The starting design was a nanobody modelled against a helical surface of cell division cycle protein 27 homolog, which it met with all three CDR loops and part of its framework.

Target sequence: MATKEELYDQALTHFGNNELETAVTAFNMLVEQYPNDVDGHIGLGHAYERMGRYDDAIEAIKKAIEVDPNDPLNYTSLSMCYQRKGMIQEAEDAMAKSHQLQTGT

Starting nanobody: QVQLVESGGGVVQPGRSLRLSCAASGFTINDYLMGWYRQAPGKQRELVAYIFSGGDRTRYADSVKGRFTISRDNSKNTMYLQMNSLKPEDTAVYYCARWFASGLSDLYWGQGTQVTVSS

Backbone model:
Amino acid sequence: MATKEELYDQALTHFGNNELETAVTAFNMLVEQYPNDVDGHIGLGHAYERMGRYDDAIEAIKKAIEVDPNDPLNYTSLSMCYQRKGMIQEAEDAMAKSHQLQTGT
Amino acid sequence: QVQLVESGGGVVQPGRSLRLSCAASGFTINDYLMGWYRQAPGKQRELVAYIFSGGDRTRYADSVKGRFTISRDNSKNTMYLQMNSLKPEDTAVYYCARWFASGLSDLYWGQGTQVTVSS
Repeated sequence: MATKEELYDQALTHFGNNELETAVTAFNMLVEQYPNDVDGHIGLGHAYERMGRYDDAIEAIKKAIEVDPNDPLNYTSLSMCYQRKGMIQEAEDAMAKSHQLQTGT
Repeated sequence: QVQLVESGGGVVQPGRSLRLSCAASGFTINDYLMGWYRQAPGKQRELVAYIFSGGDRTRYADSVKGRFTISRDNSKNTMYLQMNSLKPEDTAVYYCARWFASGLSDLYWGQGTQVTVSS
């Protein structure tokens, strides 16, 4: 029943009040109802990362990449998650893809 | 190194206008989801408006639609909130915020600027 915009606004409100579990609930409802909304997947990834749930964050960012494979910012986000987990080769590969997309090459 | 500095608050009569500024340093504001929260005494912070990275896509809380306009000036690395037709209910401390864009970035807040709307 809630619109995509209403769920996103709720999630950002909770995120800003450091109510991270509630923000995750709202972002999950958003991506369940609107699986092609890249902003929802990205927001979910950030909420998980702030909670220290890096595997969940990586999964969310990968879904954002499935929805929009040409946005360099999603690969930068993925790289940062890999760095937090100490997965250096994966982080370097993701950052290289981000730079490739930024330069149009 | 990241810093957000709000300015432009004050005491005004109902129906008047104010423009808030959020000067950013340590990052490029166009790369981030940026926005404004406000907090009235005794209440949680509420979302007022936000602007998505890279463009002019904006959203507003229902309580401010048609009265407030968020914008950014990339050449000055500054975000604005134009507040028209101010009401006593708009009285709050206003905070600019940076959420996320590239990477999994920390949420940053400014120190806030007071807006008081009273006769």

In CDR3, Trp99 and Phe100 covered a hydrophobic patch formed by target Leu12 and Phe15. In CDR2, Tyr50 and Phe52 lay against target Tyr8, while Arg57 and Arg59 paired with target Asp39 and Asp9, respectively. Numbering is sequential along each chain. All structures and binding effects described here were computed, not measured. Each variant was made from, and compared with, the best design so far, called the parent sequence.

The CDR3 mutations A101G/L104S were computed to be favorable and were carried forward. Both positions only grazed target His46, before and after. Nearby, binder Ser105 settled against that histidine and binder Trp99 gained a hydrogen bond to the backbone of target Leu12, so the smaller residues may have helped by letting the loop reseat.

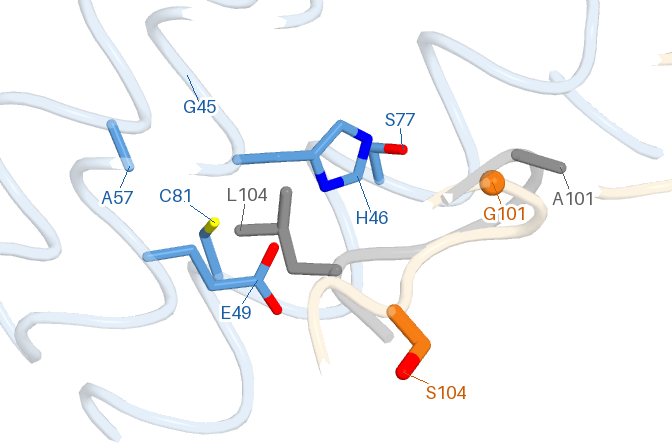
A101G and L104S near target His46 and Ser77, with old side chains in gray, new ones in orange and target residues in blue. These views use one predicted model apiece and draw its polar contacts as dashes; the text goes by what most predictions agree on, which may be fewer bonds.

With S102F/S105Y, the nanobody was far less likely to bind, by the model. In the parent sequence, Ser102 touched target Leu73, and Ser105 lay against target His46, Glu49 and Arg50. The variant could not be placed reliably, perhaps because this stretch of CDR3 lacked room for two aromatic rings.

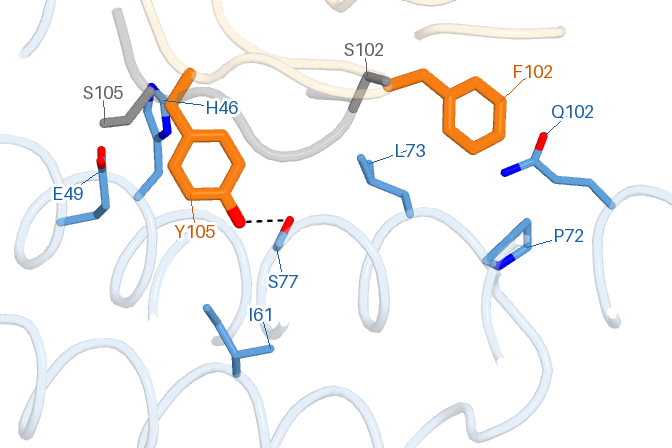
S102F and S105Y with target His46, Glu49 and Leu73.

F52G/S102G was predicted to be severely damaging. Removing the ring at binder position 52 gave up packing against target Tyr8 and Asp39, while Gly102 only brushed target Leu73 and Thr76. Either loss, or the added flexibility of two glycines, could have been responsible.

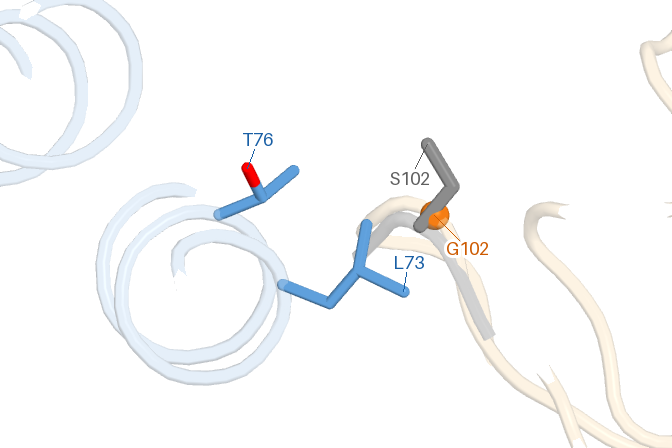
S102G beside target Leu73 and Thr76.

F100G/G103S was computed to be strongly unfavorable. Binder Phe100 had nestled among target Leu12, Phe15, Ile42, Gly43 and His46, whereas Gly103 hardly met the target. No dependable pose emerged, most plausibly because a central hydrophobic anchor was gone.

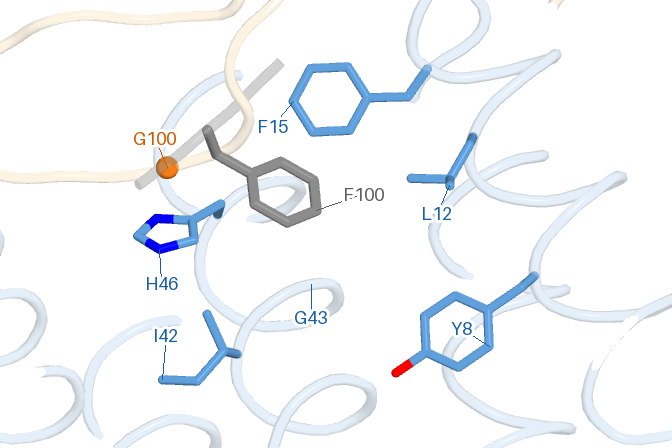
F100G with target Leu12, Phe15, Ile42 and His46.

The variant R59H/S104N was far inferior by the score. His59 kept the contact with target Glu5 and hydrogen-bonded to target Asp9, while Asn104 stayed peripheral and binder Ser105 lost its packing against target Glu49. Histidine is mostly neutral, so giving up a positive charge beside an acidic surface was a plausible cost.

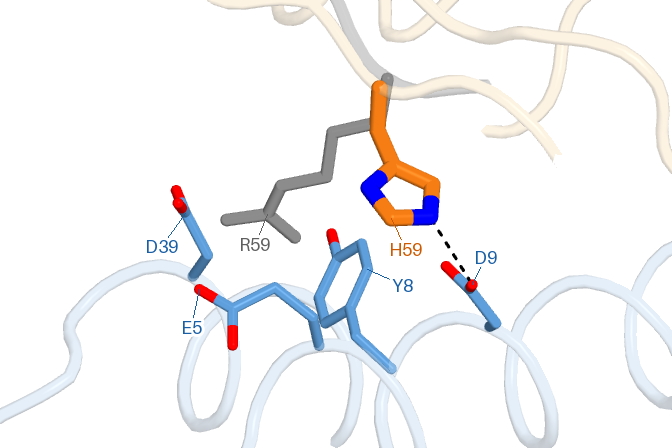
R59H among target Glu5, Asp9 and Asp39.

S102G/L107V was expected to be a much stronger binder and became the parent sequence. Gly102 traded contact with target Leu73 for a backbone-to-backbone hydrogen bond with target Ser77. Val107, further along CDR3, met target Phe15 as well as Gly16, and the backbone of binder Ser105 bonded to target Arg50. The smaller residues apparently let the loop lie closer. Since S102G was acceptable here, suspicion for the F52G/S102G result fell on the loss of Phe52.

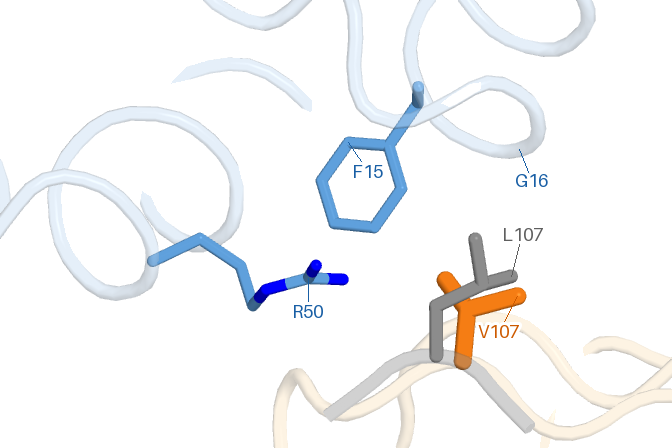
L107V beside target Phe15, Gly16 and Arg50.

For L33W/Y50F/S53R, the predicted damage was large. In CDR1, Leu33 had touched target Tyr8 and Leu12; tryptophan left Tyr8 and reached target Asp39, Ile42 and Gly43. Phe50, lacking the hydroxyl, lost the hydrogen bond to target Asp9. Although Arg53 in CDR2 gained a salt bridge with target Asp71, the pose shifted and binder Trp99 left target Leu12, suggesting that the new contacts came at the expense of better ones.

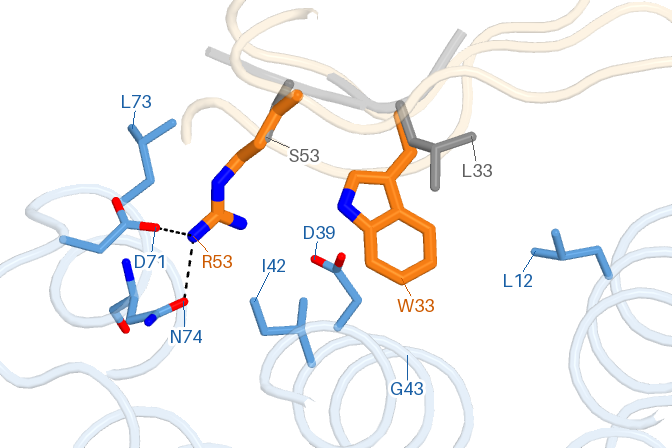
L33W and S53R with target Leu12, Asp39, Asp71 and Leu73.

R57K/F100T made binding much less likely, by the model. Arg57 had paired with target Asp39, and Phe100 had filled the site around target Phe15 and Ile42. As with the earlier replacement of Phe100, the complex could not be modelled with confidence. Threonine was probably too small and polar, though the lysine may have contributed.

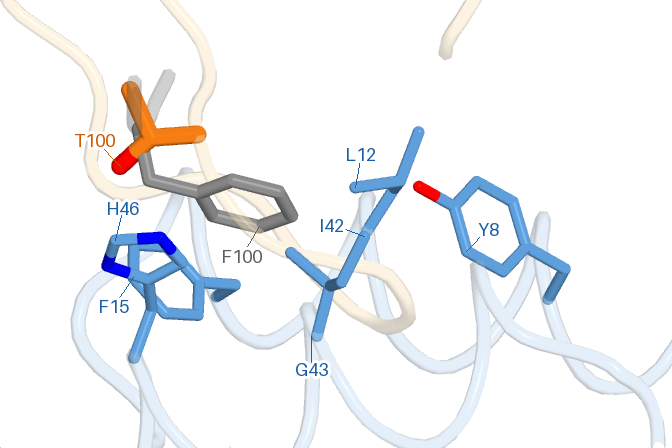
F100T, with the variant laid onto the earlier design's pose, near target Leu12, Phe15 and Ile42.

A much weaker binder was expected from S53R/S105T/V107W. Arg53 again paired with target Asp71, and Trp107 extended to target Arg50. Thr105, however, lacked the hydrogen bonds that serine had made to target His46, Glu49 and Arg50. The extra methyl group, or the bulky indole nearby, may have disturbed this closely fitted polar network.

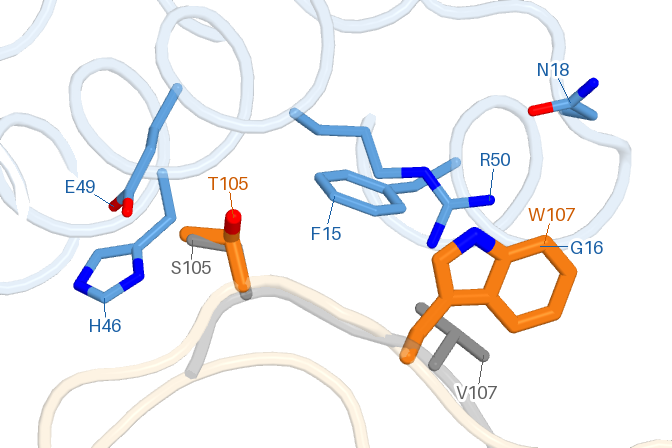
S105T and V107W with target Phe15, His46, Glu49 and Arg50.

F52P/W99L was inferior by the score. Proline kept no lasting hold on target Tyr8 or Asp39. Leu99 still touched target Phe15 but lacked tryptophan's packing and hydrogen bond at target Leu12. Two aromatic contacts were reduced at once, so this variant alone could not apportion the cost.

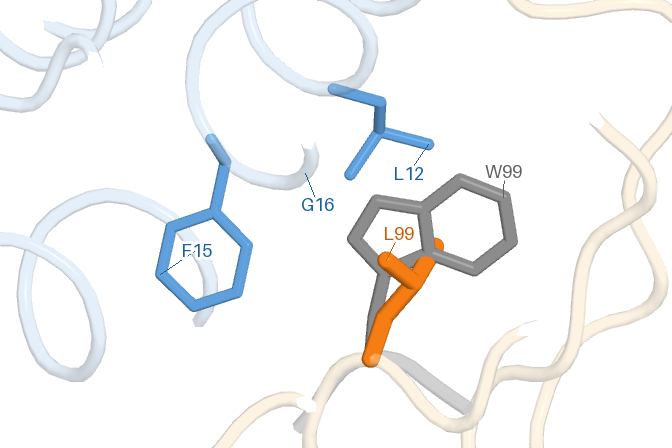
W99L beside target Leu12, Phe15 and Gly16.

The pair G102L/G103W was computed to be unfavorable. Both new side chains rested against target Thr76, and Leu102 also met target Leu73. Yet the backbone hydrogen bond to target Ser77 disappeared, and binder Phe100 lost contact with target Ile42. Added bulk seemed to lift the loop from its seat.

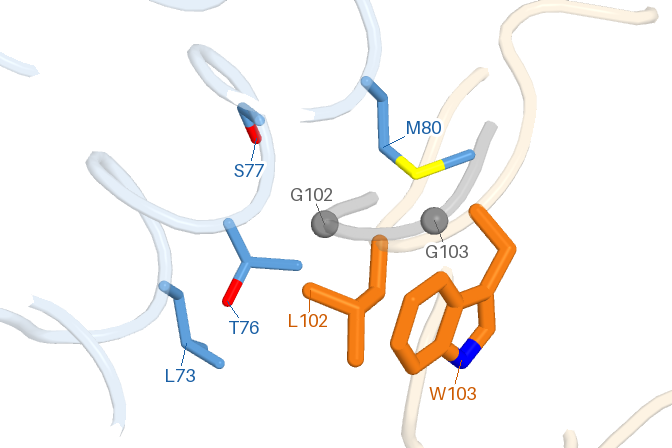
G102L and G103W near target Leu73, Thr76 and Ser77.

S53A/W99L/G103D was predicted to be advantageous, and all three mutations entered the parent sequence. Leu99 covered target Leu12 and Phe15 without the indole's hydrogen bond, while Ala53 and Asp103 remained as marginal as their predecessors. Binder Arg59 gained a salt bridge with target Asp39, but other contacts were lost and binder Asp62 approached the like charge of target Glu6, so the contacts did not clearly explain the gain. The acceptance of Leu99 pointed to F52P as the likelier liability in F52P/W99L.

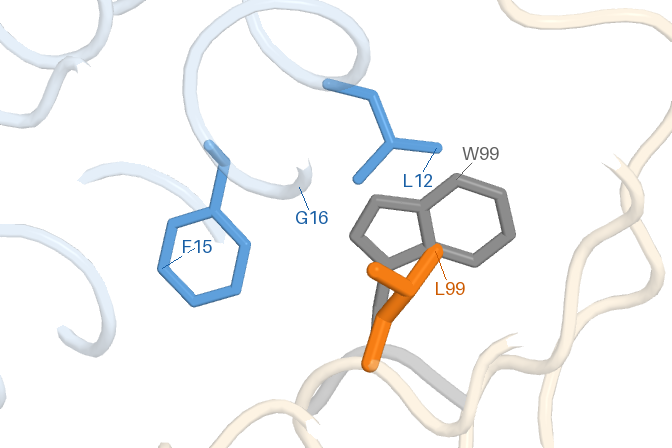
W99L with target Leu12, Phe15 and Gly16.

By the model, Y50W/F52N/G102Y was far less likely to bind. Trp50 retained target Tyr8 and Leu12 but lost the hydrogen bond to target Asp9, and Asn52 merely skimmed target Asp39. Tyr102, like leucine before it, exchanged the backbone bond to target Ser77 for contact with target Leu73 and Thr76. Any of these losses could have mattered.

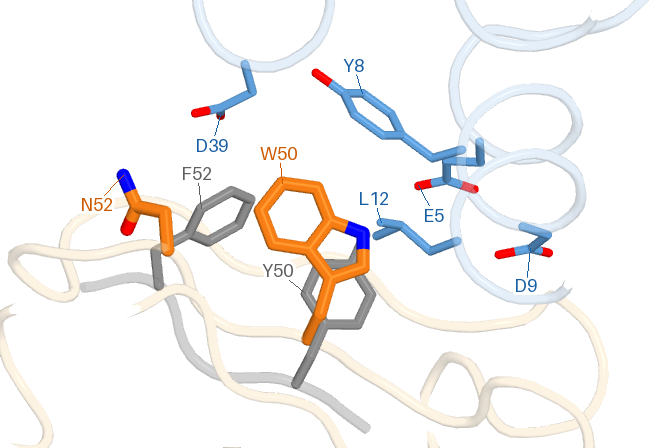
Y50W and F52N among target Tyr8, Asp9, Leu12 and Asp39.

D103G/S105T/V107L was expected to give a weaker binder. Position 103 stayed peripheral, and Leu107 touched target Gly16 where valine had met target Phe15 and Arg50. Thr105 preserved serine's packing but again lacked its hydrogen bonds to target His46 and Glu49, suggesting that a hydroxyl helps here only when precisely placed.

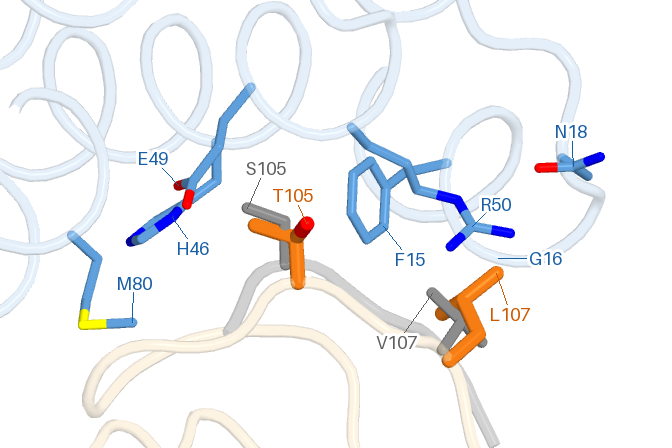
S105T and V107L near target Phe15, Gly16, His46 and Glu49.

The computed effect of Y50K/S105Y was highly unfavorable. Tyr50 had combined packing against target Tyr8 and Leu12 with a hydrogen bond to target Asp9, a role that flexible lysine would struggle to fill. Tyrosine was probably too large for the niche of Ser105 beside target His46. With no trustworthy pose, both explanations remained conjecture.

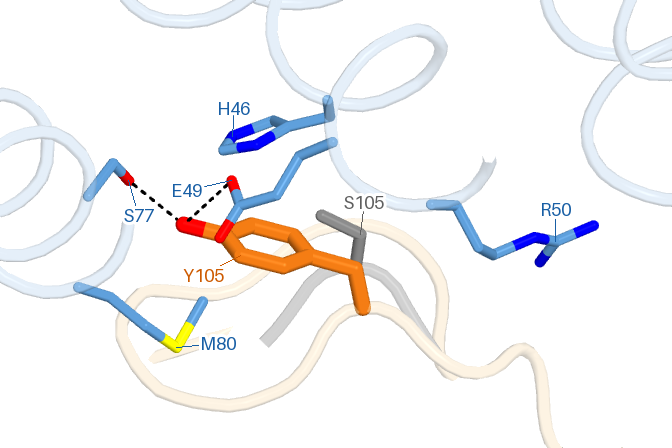
S105Y with target His46, Glu49 and Arg50.

R59H/S105W proved far inferior by the score. His59 hydrogen-bonded to target Asp9 but gave up arginine's salt bridge with target Asp39. Trp105 lay against target Glu49, Met80 and Arg84, with none of serine's hydrogen bonds. The larger surface apparently could not repay the lost polar interactions.

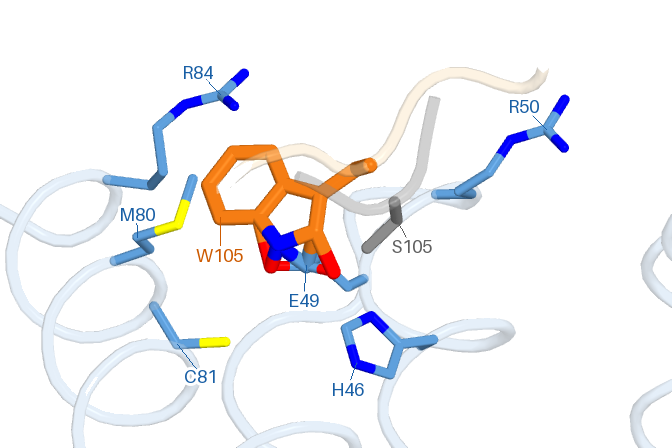
S105W among target His46, Glu49, Met80 and Arg84.

G102D/V107A was predicted to be very damaging. Asp102 lost the backbone bond to target Ser77 and only grazed target Met80 and Glu49, the latter an unsuitable neighbor for another acid. Ala107 seemed too short to reach target Phe15, and binder Ser105 lost its bond to the backbone of target His46.

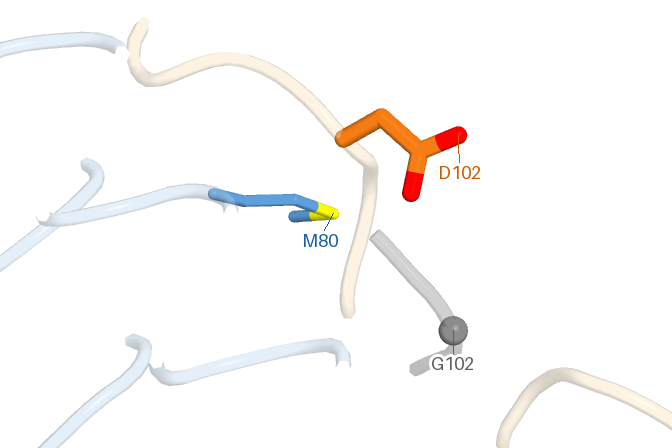
G102D near target Met80, with the old binder laid onto the new pose.

The best design overall was the one obtained with S53A/W99L/G103D. It differed from the start by S53A/W99L/A101G/S102G/G103D/L104S/L107V and was expected to be a much stronger binder, with a confidently predicted interface.

Final nanobody: QVQLVESGGGVVQPGRSLRLSCAASGFTINDYLMGWYRQAPGKQRELVAYIFAGGDRTRYADSVKGRFTISRDNSKNTMYLQMNSLKPEDTAVYYCARLFGGDSSDVYWGQGTQVTVSS

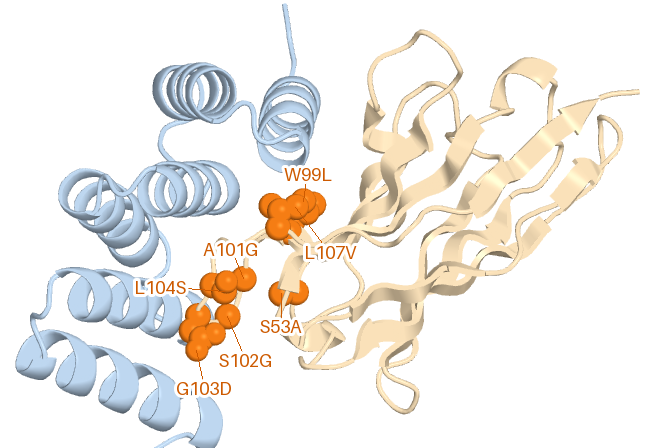
The whole final complex, with the target in pale blue, the binder in pale orange and side chains that differ from the start as orange spheres.

Against this target, the predictions favored a hydrophobic center in CDR3: phenylalanine at binder position 100 against target Phe15, Ile42, Gly43 and His46, flanked by leucine or tryptophan at 99 and valine at 107. In CDR2, they favored Tyr50 and Phe52 over target Tyr8, with the Tyr50 hydroxyl available to target Asp9, and arginines at 57 and 59 facing target Asp39. Binder Leu33 and the framework residues Tyr37, Arg45, Leu47 and Trp109 completed the surface along the target helix from Tyr8 to Asn17.

The rest of CDR3 fared best with compact residues, especially glycine at 102 for a backbone bond to target Ser77 and serine at 105 for hydrogen bonds to target His46 and Glu49. Because mutations always came in groups, these single-position preferences remained inferences. The predictions consistently disfavored variants that removed the rings at 52 or 100, replaced Tyr50 or Arg59, or added bulk at 102 or 105, even when new contacts appeared.